Biochemist: How does a nanobody grip a site that mixes exposed strand backbone, greasy side chains and charges of both signs?

Structural biologist: That is the problem on this face of bacterial holo-[acyl-carrier-protein] synthase, where any polar group that gets buried needs a partner. The structures and binding effects we discuss are all computed, not measured.

Biochemist: The target reads: MLGIDMVNVERIELAIKRRERFLYRVFSPEEIEEVKNRKKFYEALAGKFACKEAVIKALGGGLSPKDISVMHREDGSPYIILSDRARKKFESFMVNSIVVSISHDGGFAIAVAMLEKEVI

The starting nanobody reads: QVQLQESGGGLVQAGGSLRLSCAASGSTFSILYMGWYRQAPGKEREFVAGISSSGITNYADSVKGRFTISRDNAKNTVYLQMNSLKPEDTAVYYCAVAIYLVAGLGLSDPRQYDYWGQGTQVTVSS

The two are predicted to dock like this:
Amino acid sequence: MLGIDMVNVERIELAIKRRERFLYRVFSPEEIEEVKNRKKFYEALAGKFACKEAVIKALGGGLSPKDISVMHREDGSPYIILSDRARKKFESFMVNSIVVSISHDGGFAIAVAMLEKEVI
Amino acid sequence: QVQLQESGGGLVQAGGSLRLSCAASGSTFSILYMGWYRQAPGKEREFVAGISSSGITNYADSVKGRFTISRDNAKNTVYLQMNSLKPEDTAVYYCAVAIYLVAGLGLSDPRQYDYWGQGTQVTVSS
């Protein structure tokens, strides 16, 4: 129901530079396109990776980073695209929302994810 | 992209019933949420009911107990059974679907929904 992850930006950068396949194995085309022209490209990718891992932990594991795509609306708020596998896990908790927060500092990205039922 | 087709609107006497349908086509992804909104003349569009693919539902207080939302996942179709209709229910009813999960939002926030239908008129006469 709750997940947290912290990612070293330099380690993401090195992994991608050493093997470009890592980029395409972890991130969807849409995620890469969103950030490809960013000055802080690797920092942005590290934030997405931390968020993916936090969401996977909140869902109880058994998913890969590509099962969770982390995108942003025009106002900068995040939204999540779930694979069919991830969606089935999400629905199994009988909840209807995922709250996420992403922060960067000191060469690290951190993310938290929590499953939540909307209250009316 | 995703196209939504509403049907089932019309004119009905107060106390009567109608069933709205909305079929979604053109989606390459499973639809996460489906919902109904309505807009009466001179008023803002308001949430009526929403349903997740696992069957979690939410209703506006004004329709709770009278309206029932359901969906057929195989047909990507959502239904709204409207019973005990009142003149206040007169509005254009809009179908909406969500493919993407907006973080922090659930079934009732219109910002959650990615695609909207053109609407079907429901008129309840006294």

Numbering runs sequentially along each chain, and edits are always in the binder. How does it sit?

Structural biologist: CDR3 pairs its backbone with target Pro78, Ile80 and Ile98, while CDR1 and CDR2 meet the helix bearing target Arg87 and Glu91. This is our template, the best design so far, against which each mutant is judged.

Biochemist: What does Tyr33Gln with Ser54His do?

Structural biologist: The pair is predicted to be harmful. In the template, CDR1's Tyr33 lies against target Asn96 and hydrogen-bonds to its backbone, while CDR2's Ser54 touches target Glu91. The mutant has no reliable placement, so neither edit can be singled out.

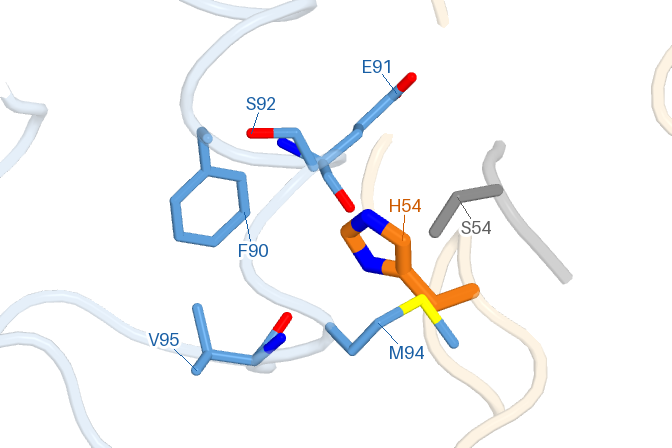
Ser54His near target Glu91 and Met94, with the old side chain gray, the new one orange and target residues blue. The close-ups each come from a single predicted structure, whose polar contacts are dashed; the text goes by what most predictions agree on, which may be fewer bonds.

Biochemist: And Ser54Tyr alone?

Structural biologist: It is predicted to be helpful, and becomes the template. Beyond target Glu91, the tyrosine reaches Phe90, Met94 and Val95 and hydrogen-bonds to the Val95 backbone. It probably covers nonpolar surface that serine is too short to reach.

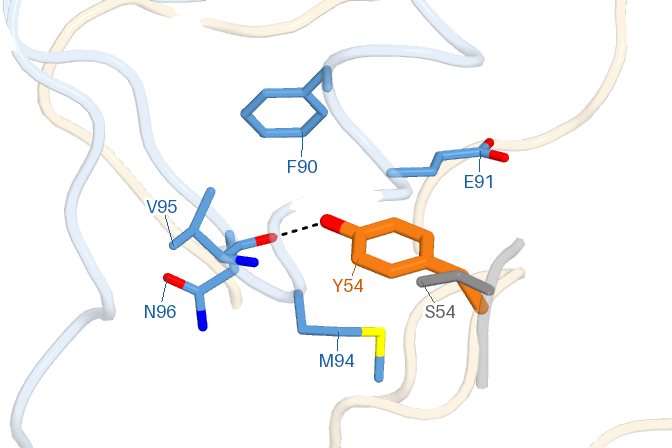
Ser54Tyr with target Phe90, Glu91, Met94 and Val95.

Biochemist: Tyr33Arg with Ile56Val?

Structural biologist: Very harmful, by prediction, so the template stands. A flexible cation replaces the ring at target Asn96, and the CDR2 side chain against target Met94 shortens. No dependable complex emerges to show which matters.

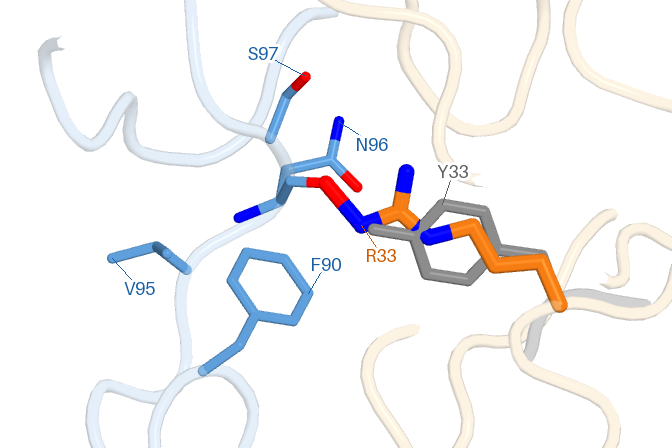
Tyr33Arg near target Val95 and Asn96.

Biochemist: How about Tyr33His, Gly106Arg and Leu107Asp?

Structural biologist: These are predicted to be very harmful, and the binder's position becomes uncertain. In the template, CDR3's Gly106 skims target Asn96, Ser97 and Glu118, and the Leu107 backbone bonds to Glu118. Aspartate might repel that glutamate, but this is conjecture.

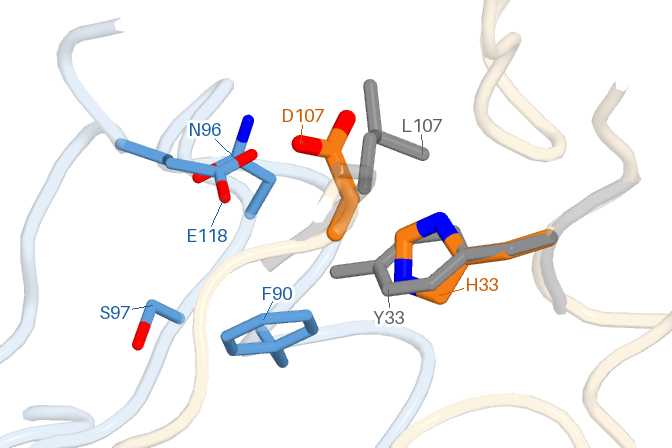
Tyr33His and Leu107Asp overlaid on the template's pose, near target Asn96 and Glu118.

Biochemist: What of Ser53Glu, Asn58Leu and Tyr59Ile in CDR2?

Structural biologist: They are predicted to be very helpful, and all enter the template. Glu53 gives up serine's side-chain bond to target Glu91 and forms a salt bridge with target Arg87, despite the nearby like charge. Leu58 trades a hydrogen bond to target Glu118 for packing there, still touching Ile120. Position 59 only grazes target Ile120, and binder Tyr54 shifts toward target Arg87 and Lys88. Charge pairing and nonpolar contact plausibly share the credit.

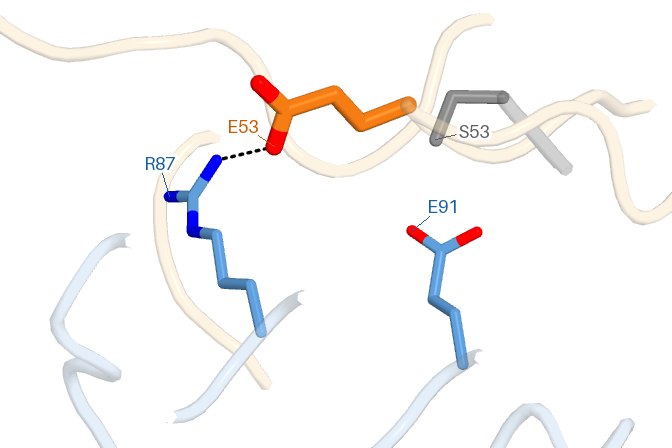
Ser53Glu with target Arg87 and Glu91.

Biochemist: Phe29Ser, Leu32Ile and Asp114Gln?

Structural biologist: The prediction is helpful, and they are carried forward. In CDR1, Ser29 brushes target Asp84 and Arg87, where phenylalanine had no stable contact, and Ile32 adds target Phe90 to its contact with Arg87. CDR3's Gln114 loses a salt bridge to target Arg73, so the contacts only partly explain the gain.

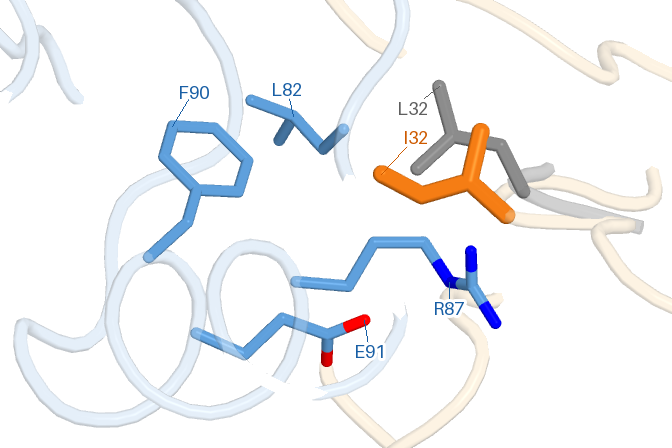
Leu32Ile with target Arg87 and Phe90.

Biochemist: Ser29Ala with Leu101Tyr?

Structural biologist: This mutant is predicted to be helpful and takes over as template. CDR3's Tyr101 keeps leucine's backbone bond to target Ile80 and its contacts with Phe90 and Ile98, adding packing against Ile80, Leu82 and Arg87. Ala29 hardly meets the target, so fuller occupation of this largely hydrophobic pocket is the likelier cause.

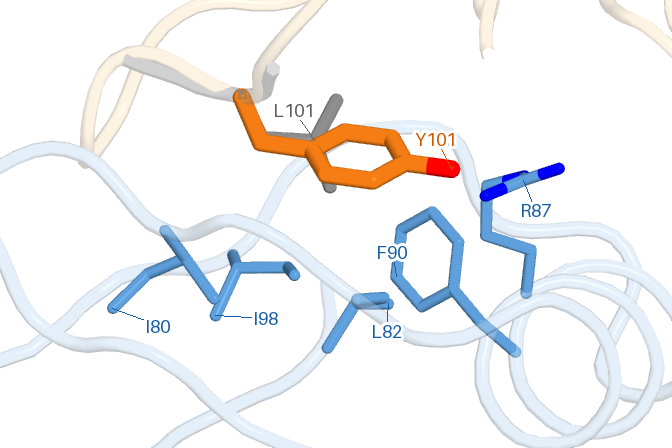
Leu101Tyr among target Ile80, Leu82, Arg87, Phe90 and Ile98.

Biochemist: What about Tyr101Glu?

Structural biologist: That edit is predicted to be very harmful, leaving no trustworthy binding mode. Target Arg87 is close, but presumably cannot repay the cost of losing the ring and burying a carboxylate among nonpolar side chains.

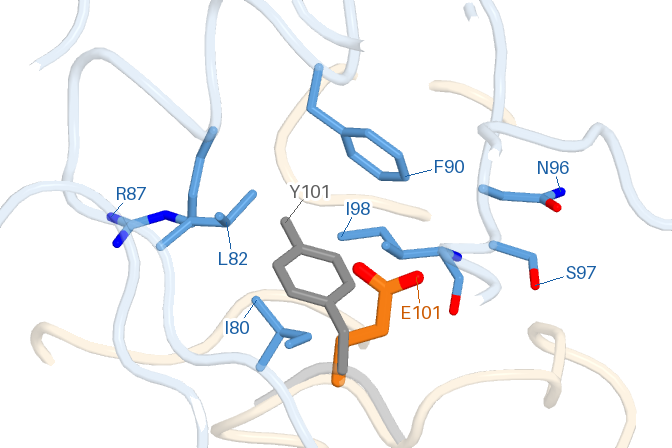
Tyr101Glu overlaid on the template's pose, near target Leu82, Arg87 and Phe90.

Biochemist: Tyr33Trp, Tyr101Trp and Gln114Asn?

Structural biologist: Together they are predicted to be very harmful. Trp33 loses tyrosine's hold on target Asn96. Trp101 reaches that residue but stops packing against target Ile80 and Arg87, while position 114 stays out of contact. Larger rings may simply fit less well.

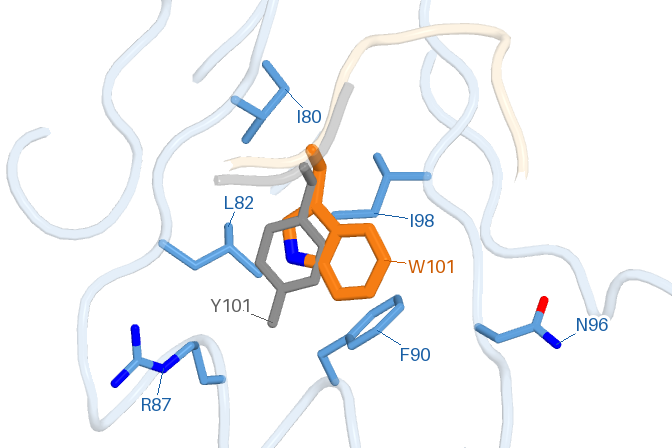
Tyr101Trp with target Leu82, Phe90, Asn96 and Ile98.

Biochemist: Glu53Ser, Leu58Phe and Ser108Lys?

Structural biologist: Predicted to be harmful, they are left behind. Ser53 replaces the salt bridge with hydrogen bonds to target Arg87 and Glu91, and Phe58 moves from target Glu118 to Asn96. CDR3's Lys108 loses serine's side-chain bond to Glu118, though it gains one to the target Val119 backbone. The missing salt bridge is one suspect.

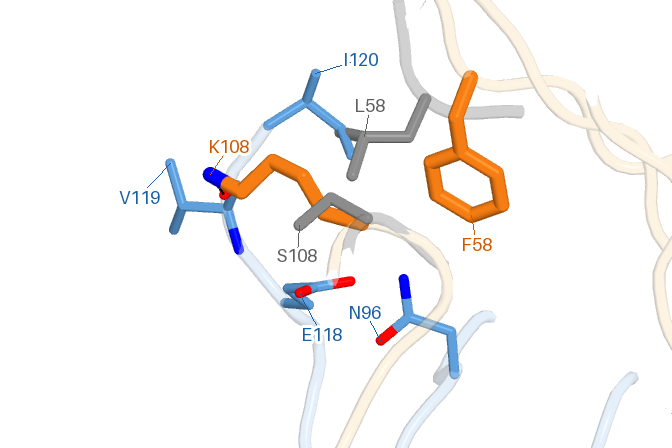
Ser108Lys and Leu58Phe with target Asn96, Glu118, Val119 and Ile120.

Biochemist: Ile56Arg by itself?

Structural biologist: It is predicted to be harmful. Arginine keeps isoleucine's contact with target Met94, forms a salt bridge with Glu91 and bonds to Val95 and Asn96. However, binder Tyr33 stops packing against Asn96, and binder Glu53 loses its backbone bond to Glu91. The new bonds seem to come at their neighbours' expense.

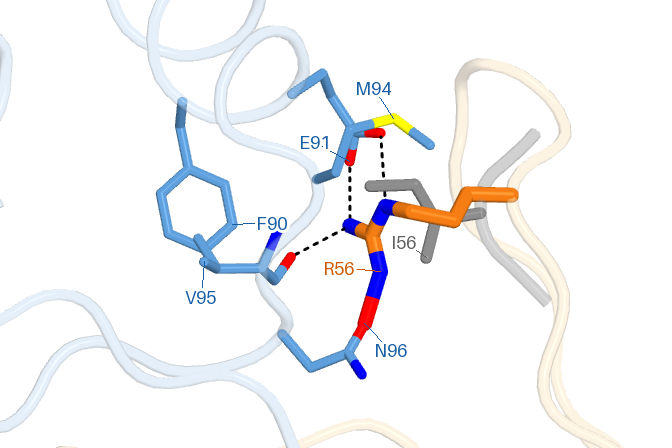
Ile56Arg with target Glu91, Met94, Val95 and Asn96.

Biochemist: Ala29Tyr, Ser52Lys and Leu107Gln?

Structural biologist: The set is predicted to be very harmful. Tyr29 reaches target Ile81, and CDR2's Lys52 swaps serine's bond to target Glu91 for one to the Val95 backbone. Gln107 loses leucine's packing against target Asn96, as does binder Tyr33, and binder Leu105 releases target Ser97. That loosening may outweigh the additions.

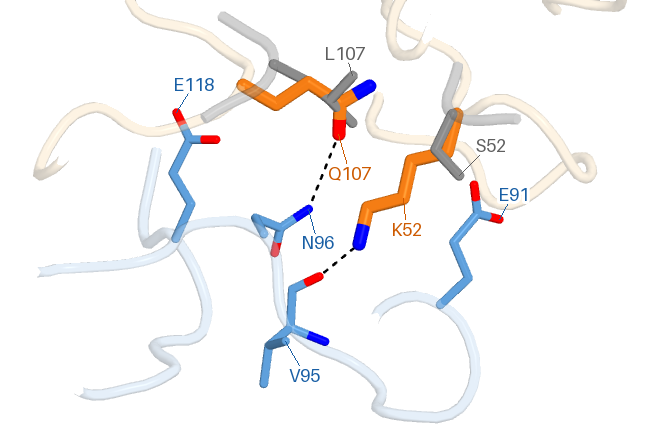
Ser52Lys and Leu107Gln with target Glu91, Val95, Asn96 and Glu118.

Biochemist: And Gly106Lys?

Structural biologist: Even alone, it is predicted to be very harmful. Lysine gains a salt bridge to target Glu116 and leans on Glu118, but binder Tyr101 loses packing against target Ile80, and binder Glu53 its backbone bond to Glu91. The loop may need glycine's small size or backbone freedom.

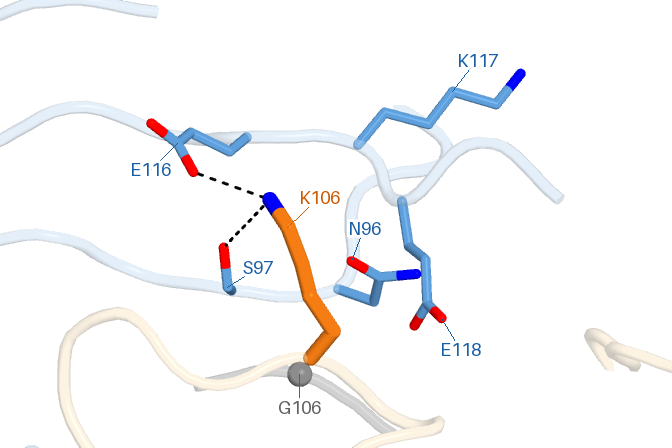
Gly106Lys near target Glu116 and Glu118.

Biochemist: Tyr33Gly, Gly104Glu and Leu105Glu?

Structural biologist: The prediction is very harmful, with no credible docking. The ring at target Asn96 disappears, and carboxylates arrive where the CDR3 backbone bonds to target Ser97 and Ile98. Either change could disrupt the fit.

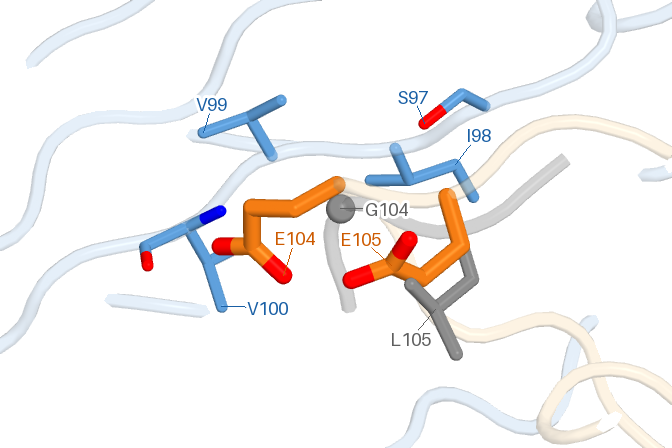
Gly104Glu and Leu105Glu overlaid on the template's pose, near target Ser97 and Ile98.

Biochemist: Glu53Tyr, Tyr101Leu and Gly106Arg?

Structural biologist: This combination is predicted to be very harmful. Tyr53 touches target Arg87 without a salt bridge, Leu101 gives up packing against target Ile80 and Arg87, and Arg106 rests against target Glu118. Binder Leu107 also leaves target Asn96. Each edit could contribute.

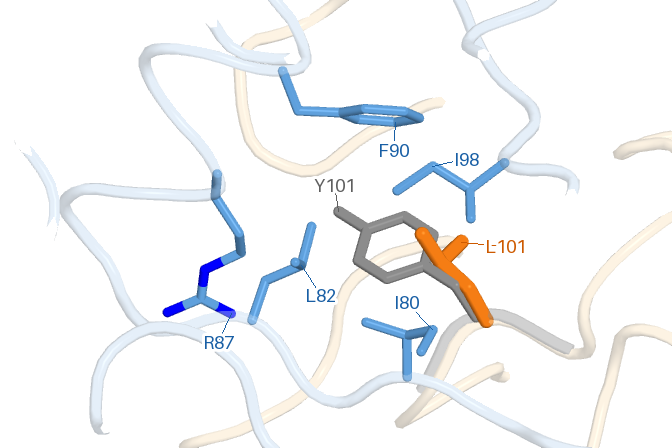
Tyr101Leu among target Ile80, Leu82, Arg87, Phe90 and Ile98.

Biochemist: Tyr101Trp, Ala103Ile and Gln114Gly?

Structural biologist: They are predicted to be very harmful, and the binder cannot be placed with confidence. Template Ala103 nestles against target Pro78, backbone bonded to backbone, while Gln114 has no lasting contact. Added bulk at 101 and 103 might crowd the strand pairing.

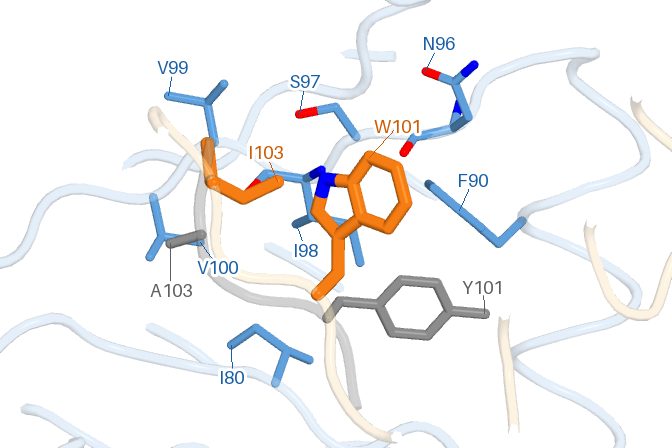
Tyr101Trp and Ala103Ile overlaid on the template's pose, near target Ile80, Phe90 and Ile98.

Biochemist: What does Tyr100Ile do?

Structural biologist: It is predicted to be very harmful, and gives no reliable complex. CDR3's Tyr100 lies against target Tyr79, and a branched aliphatic side chain apparently cannot replace that aromatic contact.

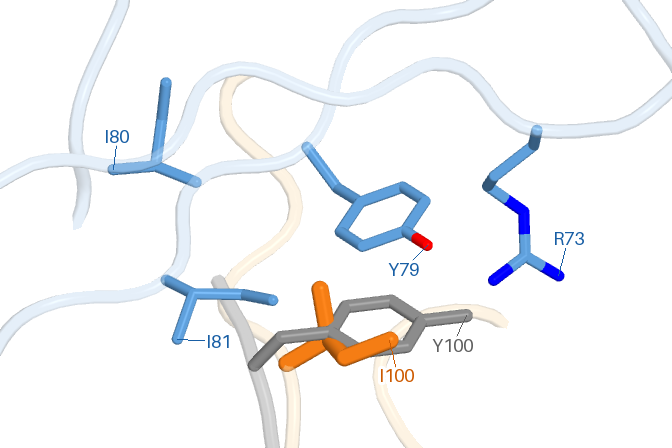
Tyr100Ile overlaid on the template's pose, near target Tyr79 and Ile81.

Biochemist: Which design comes out best overall?

Structural biologist: The template made with Ser29Ala and Leu101Tyr, whose predicted binding is far better than the start's, with a confidently modelled interface. It carries Ala29, Ile32, Glu53, Tyr54, Leu58, Ile59, Tyr101 and Gln114.

Its sequence is: QVQLQESGGGLVQAGGSLRLSCAASGSTASIIYMGWYRQAPGKEREFVAGISEYGITLIADSVKGRFTISRDNAKNTVYLQMNSLKPEDTAVYYCAVAIYYVAGLGLSDPRQYQYWGQGTQVTVSS

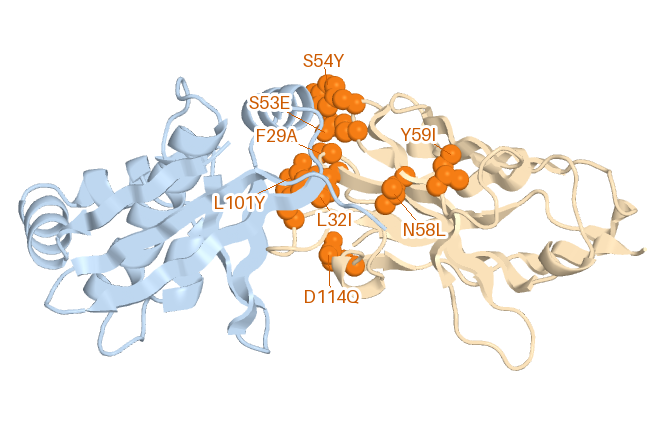
The final complex, with the target pale blue, the binder pale orange and side chains that differ from the start as orange spheres.

Biochemist: So what does this target want?

Structural biologist: The predictions favor a CDR3 that pairs its backbone with the target's strands, with Tyr100 against target Tyr79, Tyr101 in the pocket around target Leu82, Phe90 and Ile98, and glycine at 106. In CDR2, they favor Tyr54 against the helix and Ile56 against target Met94.

Less certainly, since these change only alongside other edits, they favor binder Tyr33 and Leu107 against target Asn96, Glu53 opposite target Arg87, Leu58 beside target Ile120, and small residues at 103 and 104. They disfavor a carboxylate in the pocket, losing the ring at 100, and long cations at 56 or 106, even ones that form salt bridges.